Refining a nanobody against a helix-turn-helix protein

The target is an HTH cro/C1-type domain-containing protein from Alphaproteobacteria, and the sequence used may be just one domain of it.

Target sequence: MLPVQCRMARVALNLGVRDLAVAAKVSTQTISRFERGDELKPSTIAAIRTALESAGVELIPENGGGPGVRLKKP

The site spans helices, adjoining loops and the C-terminal tail. The binder is a nanobody, numbered sequentially along its chain, as is the target.

Starting nanobody: QVQLVESGGGLVQPGGSLRLSCAASGSISLIILVGWYRQAPGEQRESVASMRRGGTEYYADSVKGRFTISRDNAKNTVALQMNSLKPEDTAVYYCHARKITASGNEHYWGQGTQVTVSS

Computed backbone of the complex, before any changes:
Amino acid sequence: MLPVQCRMARVALNLGVRDLAVAAKVSTQTISRFERGDELKPSTIAAIRTALESAGVELIPENGGGPGVRLKKP
Amino acid sequence: QVQLVESGGGLVQPGGSLRLSCAASGSISLIILVGWYRQAPGEQRESVASMRRGGTEYYADSVKGRFTISRDNAKNTVALQMNSLKPEDTAVYYCHARKITASGNEHYWGQGTQVTVSS
Repeated sequence: MLPVQCRMARVALNLGVRDLAVAAKVSTQTISRFERGDELKPSTIAAIRTALESAGVELIPENGGGPGVRLKKP
Repeated sequence: QVQLVESGGGLVQPGGSLRLSCAASGSISLIILVGWYRQAPGEQRESVASMRRGGTEYYADSVKGRFTISRDNAKNTVALQMNSLKPEDTAVYYCHARKITASGNEHYWGQGTQVTVSS
């Protein structure tokens, strides 16, 4: 998961940084650091990704197109 | 904890209209989906309409064009406007909310409101 995908997913879900931090069990600073390109532990990135996916997004890898996100149907 | 309270059910003639309302209270941050389900006697509970936190709406095919979901974030309410009601719409209607938490998704239900469409 790329930093830009995390920001795209948050916007698609209408979640603020604080909202995602609660859902992922991380600090707001951790989310902000990730989204500005700082290195995080792979386990921390996985926790953020899991929270976003549980909230209803699918992460689209760079596969012939740019990286993206999509809303899952409920 | 989230509490959901429905209102607006009743008896109405075919072709009539009703507006259901659901008031949410408690710890309502991180609610990501709100909506309406219904259950008729002897049937499974089915999704009728839902709305994402971002405002995207979803409808069951049987109610498209007749029902409209809406919300008022200032009042923490979600409503279902039901037009062109049919006898097949007779059911108990439940307000539903899905909340994400650090331990997964939590689902909250109201107690239900009866809608009866009959001559």

Every structure and binding outcome here is a computed prediction, and nothing has been measured. Each candidate carries one nanobody mutation and is compared with the running best, initially the starting design.

The first candidate has leucine in place of Ile32, a CDR1 residue resting on target Ala55. The model predicts essentially unaltered binding, so isoleucine stays. Leucine reaches target Leu15 as well as Ala55, and CDR3 gains contacts with target Ser54 and Ala55, without evident benefit.

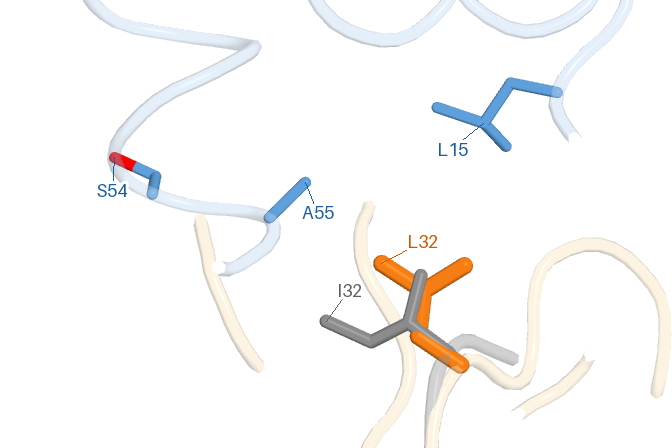
Leucine at 32 near target Leu15, Ser54 and Ala55, with the old side chain gray, the new one orange and the target's residues blue. These views use one predicted model apiece and draw its polar contacts as dashes; the text follows the consensus of the predictions, so the two can differ.

Next comes aspartate in place of Ala102, which lies in CDR3 against target Lys25. The mutation seems to hurt predicted binding and is dropped. Aspartate keeps the contact and adds a backbone hydrogen bond, but forms no salt bridge with the lysine. Its charge may cost more to desolvate than it repays.

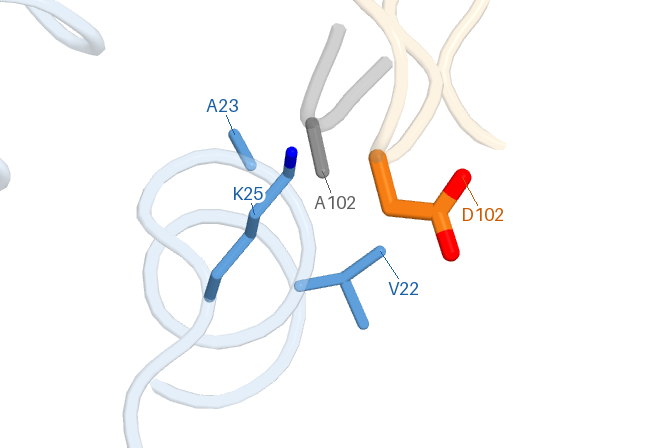
Aspartate at 102 beside target Val22, Ala23 and Lys25.

Threonine in place of Ile28 alters a CDR1 residue with no steady target contact. We'd expect binding on par with the running best's, which stands. Threonine also makes no lasting contact, presumably explaining the indifference.

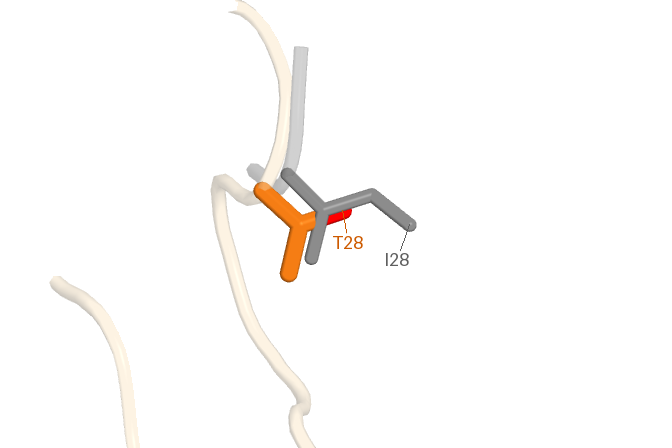
Threonine at 28, with no target residue near enough to draw.

Phenylalanine in place of Leu33 enlarges a CDR1 side chain that meets target Pro74. In the model this probably makes no difference to binding, and leucine remains. The ring covers the same proline without finding another partner.

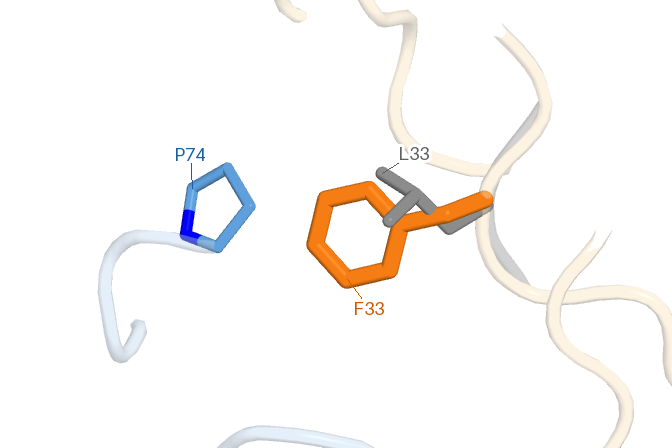
Phenylalanine at 33 with target Pro74.

In CDR2, methionine is tried in place of Arg53. The arginine lies against target Asn14 and Leu15, hydrogen-bonds to the Asn14 backbone and forms a salt bridge with Asp19. The model indicates greatly impaired binding, and arginine is kept. No reliable bound arrangement emerges, perhaps because methionine retains bulk while giving up the polar interactions.

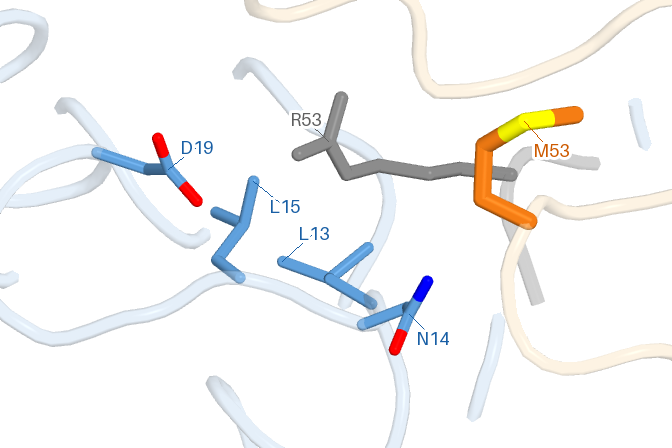
Methionine at 53 with target Leu13, Asn14, Leu15 and Asp19.

Tyrosine in place of Arg53 tests a ring against the same Asn14, Leu15 and Asp19. This seems to hurt predicted binding badly and is discarded. Again the model cannot place the nanobody with confidence. A rigid, uncharged ring may be a poor substitute for a flexible, charged chain here.

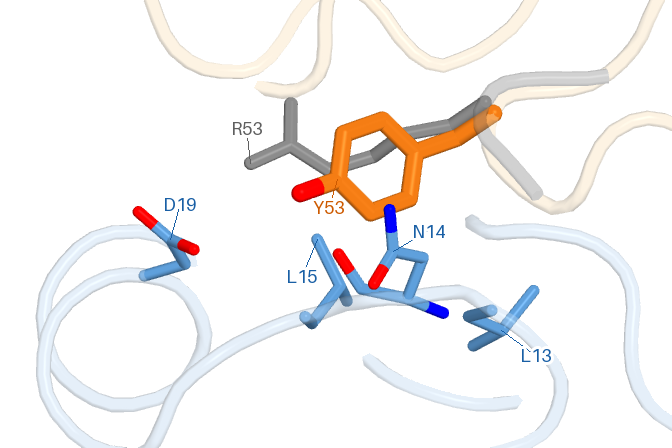
Tyrosine at 53, laid onto the earlier design's pose, with target Leu13, Asn14, Leu15 and Asp19.

The neighboring mutation is tyrosine in place of Arg52, which touches target Leu71 and hydrogen-bonds to the Lys72 backbone. We'd expect stronger binding, and this candidate becomes the running best. Tyrosine preserves both interactions and adds target Leu13, so its ring plausibly suits the two leucines better than a charged group does. Nearby, nanobody Ile32 trades target Ala55 for Leu13 and Leu15, nanobody Ser50 meets Pro74, and Arg53 leaves Leu15.

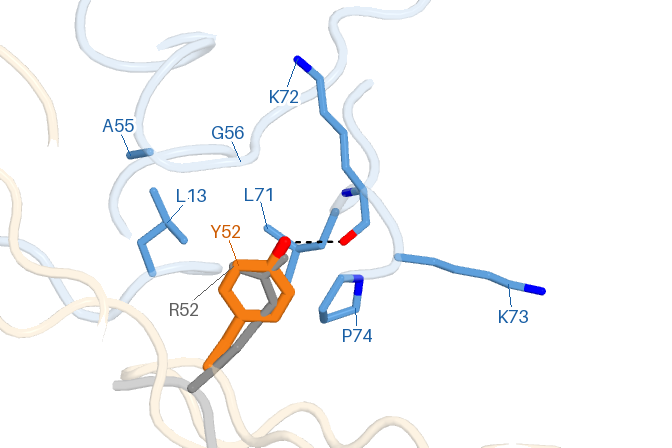
Tyrosine at 52 among target Leu13, Ala55, Gly56 and Leu71 through Pro74.

Methionine in place of Leu30 changes a CDR1 residue that contacts target Asp19 and Val22. Modelled binding is probably unaffected, so leucine stays. Methionine keeps only Asp19, suggesting that the Val22 contact contributes little.

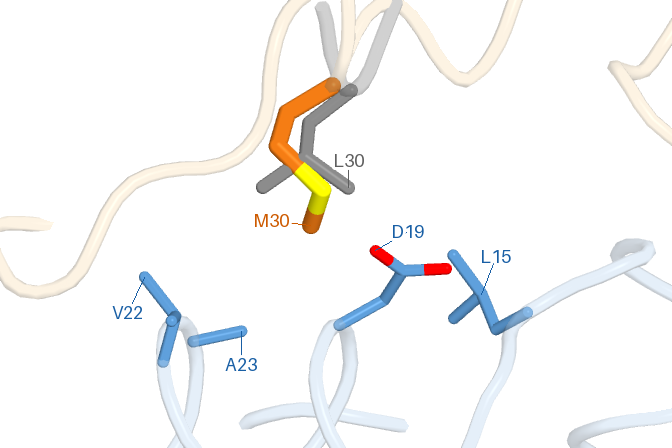
Methionine at 30 near target Leu15, Asp19, Val22 and Ala23.

Histidine in place of Ser103 concerns a CDR3 residue that only grazes target Lys25. The model returns much the same binding, and serine is retained. Histidine is just as peripheral, with apparently little to grip.

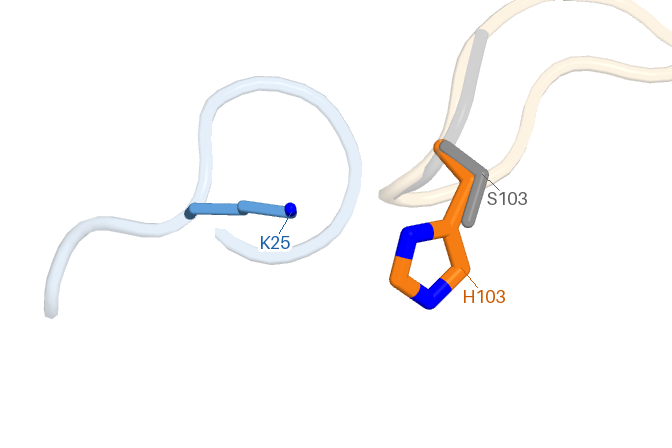
Histidine at 103 with target Lys25.

Serine in place of Ala102 revisits the contact with target Lys25. It seems to do nothing to predicted binding, so alanine remains. Serine sits against the lysine too, suggesting that small, neutral side chains fit where aspartate is penalized.

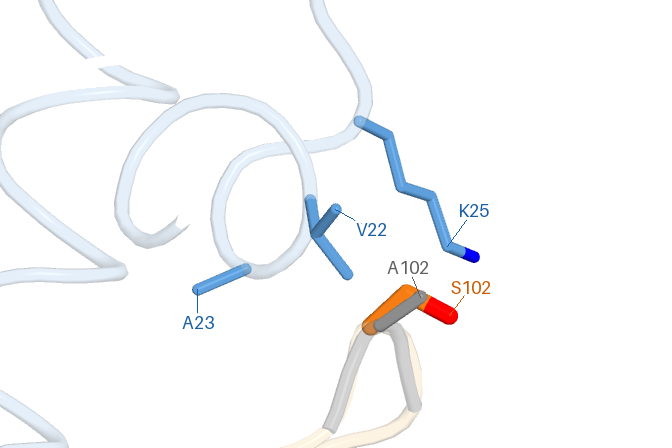
Serine at 102 beside target Val22, Ala23 and Lys25.

Proline in place of Tyr58 removes a CDR2 ring that now lies on target Lys73 and Pro74. We'd expect weaker binding, and the candidate is set aside. Proline touches only Pro74, and nanobody Ser50, Arg98 and Ala102 lose contacts. Nanobody Ser47 reaches Pro74 and Asp61 pairs with Lys73, though nanobody Lys64 brings a like charge close. The lost aromatic surface is a likely cause, and proline may also strain the backbone.

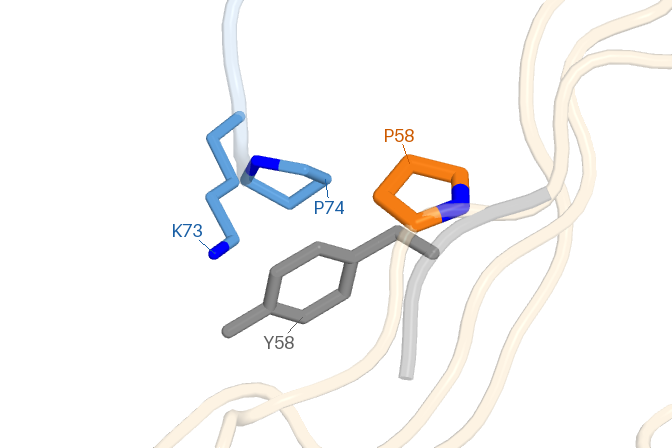
Proline at 58 with target Lys73 and Pro74.

Phenylalanine in place of Tyr58 removes only the hydroxyl from the ring on target Lys73 and Pro74. By the model's account this probably improves binding, and it joins Tyr52 in the running best. The contacts are unchanged and do not explain the gain, though an unpaired hydroxyl could be costly to bury.

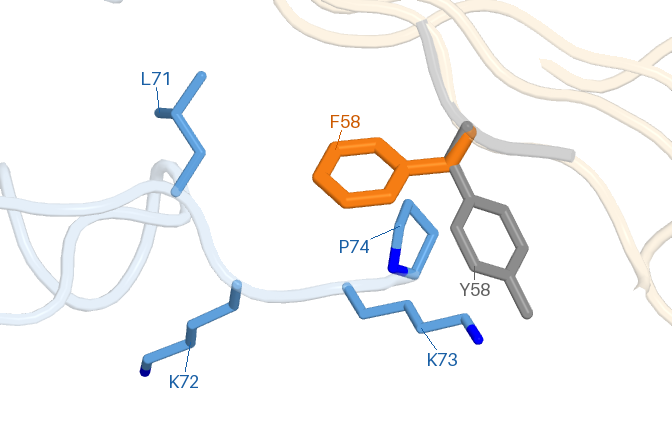
Phenylalanine at 58 beside target Leu71, Lys72, Lys73 and Pro74.

Tryptophan in place of Leu33 brings a double ring to the contact with target Pro74. The model predicts severely impaired binding, so leucine stays. Tryptophan still touches the proline, but nanobody Ser50 no longer does. Since phenylalanine is tolerated earlier, tryptophan may exceed the available room.

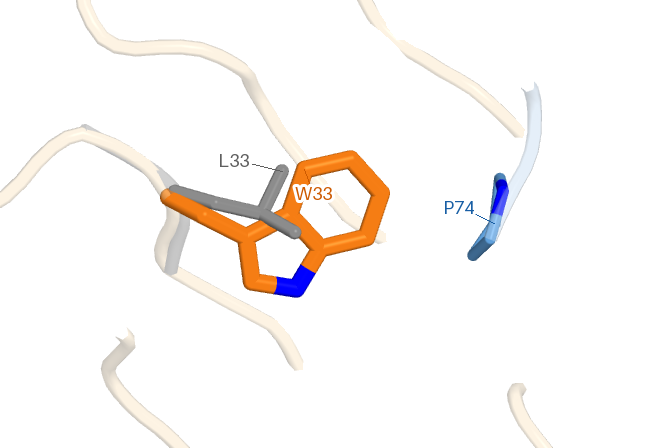
Tryptophan at 33 with target Pro74.

Glycine in place of Arg53 deletes a side chain that by now rests on target Leu13 and Asn14 and hydrogen-bonds to the Asn14 backbone, without its original salt bridge. The mutation seems to help predicted binding and is carried forward. Glycine merely brushes target Ala12, Leu13 and Asn14, but nanobody Gly54 gains a backbone-to-backbone hydrogen bond with Ala12, while Arg98 loses its bond to target Ser54. Glycine may let the loop settle closer. On this reading, arginine offsets its bulk with polar contacts, whereas methionine and tyrosine cannot.

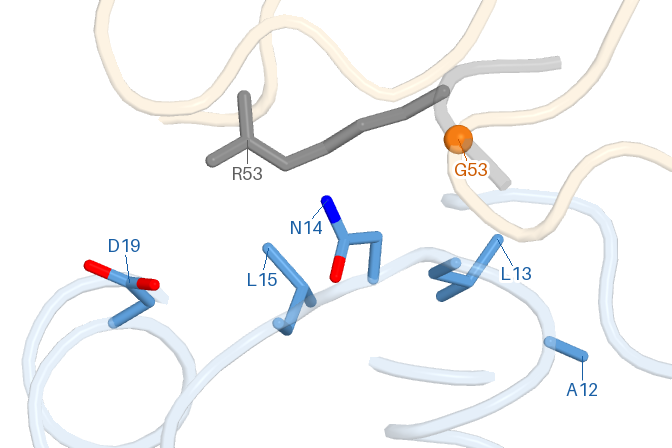
Glycine at 53 near target Ala12, Leu13, Asn14, Leu15 and Asp19.

Valine in place of Phe58 shrinks a residue now spanning target Leu71, Lys73 and Pro74. We'd expect weaker binding, and phenylalanine is kept. Valine misses Leu71, and nanobody Ser50 and Tyr52 lose Pro74. The same Ser47, Asp61 and Lys64 contacts seen with proline appear, which suggests that the target's tail shifts without an aromatic ring to support it.

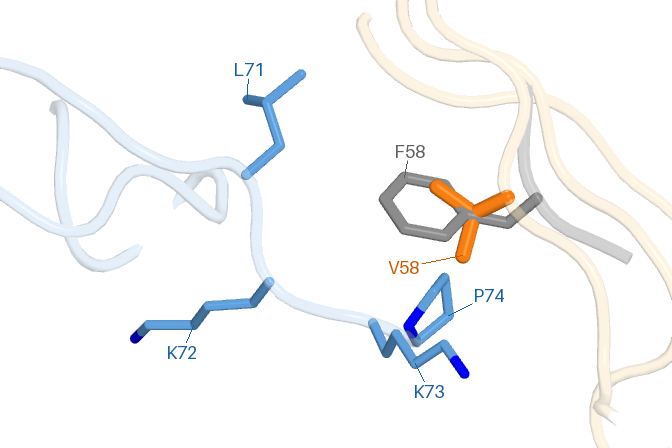
Valine at 58 beside target Leu71, Lys72, Lys73 and Pro74.

Threonine in place of Ile32 puts a hydroxyl on a residue currently touching target Leu13, Leu15 and Ala55. This probably leaves modelled binding unchanged, and isoleucine stays. Threonine loses Ala55 but holds both leucines, which appears sufficient.

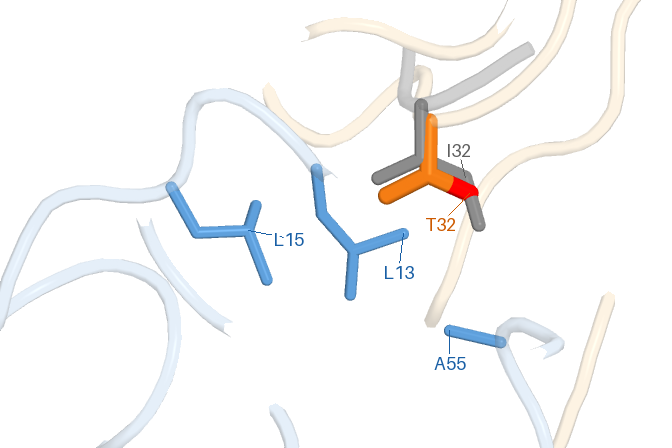
Threonine at 32 with target Leu13, Leu15 and Ala55.

Threonine in place of Gly53 restores a side chain where the loop skims target Ala12, Leu13 and Asn14. The model predicts far poorer binding, so glycine remains. Threonine hydrogen-bonds to the Leu13 backbone, and CDR3 gains contacts with target Leu15 and Ser54, but nanobody Ile32 loses both leucines and Tyr52 loses Pro74. The branched side chain may push the nanobody out of its close fit.

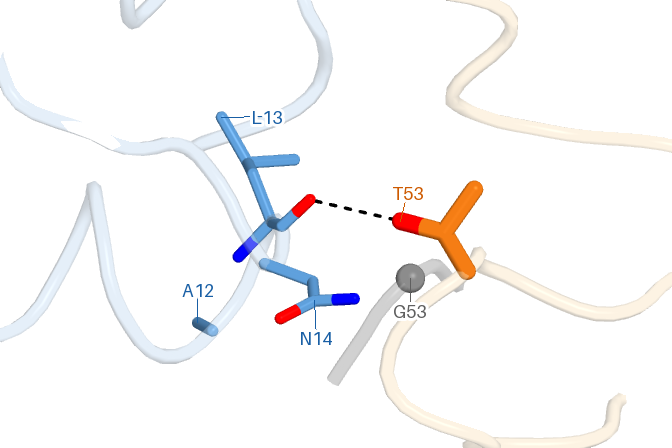
Threonine at 53 with target Ala12, Leu13 and Asn14.

The best design overall combines Tyr52, Gly53 and Phe58, all in CDR2. It is predicted to bind far better than the starting nanobody, and its interface is modelled with confidence.

Final nanobody: QVQLVESGGGLVQPGGSLRLSCAASGSISLIILVGWYRQAPGEQRESVASMYGGGTEFYADSVKGRFTISRDNAKNTVALQMNSLKPEDTAVYYCHARKITASGNEHYWGQGTQVTVSS

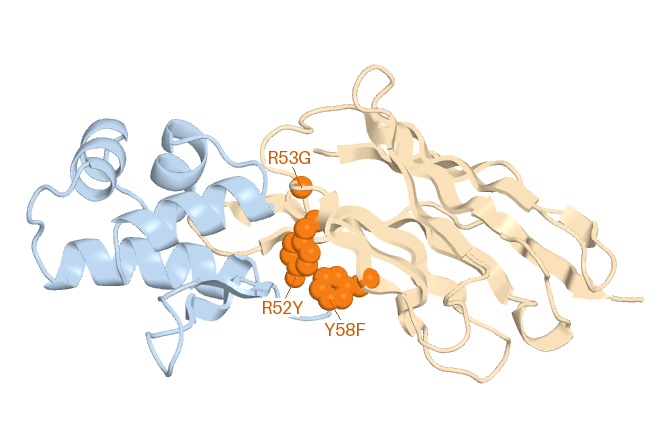
The whole final complex, with the target pale blue, the nanobody pale orange and the side chains that differ from the start as orange spheres.

The predictions favor a nanobody whose CDR2 carries the interface with two aromatic rings and a closely fitting backbone. Tyrosine at 52 covers target Leu13, Leu71 and Pro74 and hydrogen-bonds to the Lys72 backbone, while phenylalanine at 58 supports Leu71, Lys73 and Pro74. Glycine at 53 appears to let nanobody Gly54 bond to target Ala12. In CDR1, position 32 accepts isoleucine, leucine or threonine near target Leu15, and position 33 accepts leucine or phenylalanine against Pro74. CDR3 adds hydrogen bonds to the target backbone at Ser54 and Ala55, with a small, neutral residue at 102 beside Lys25. Positions 28, 30 and 103 are indifferent to the mutations tried. The predictions argue against methionine, tyrosine or threonine at 53, proline or valine at 58, tryptophan at 33 and aspartate at 102.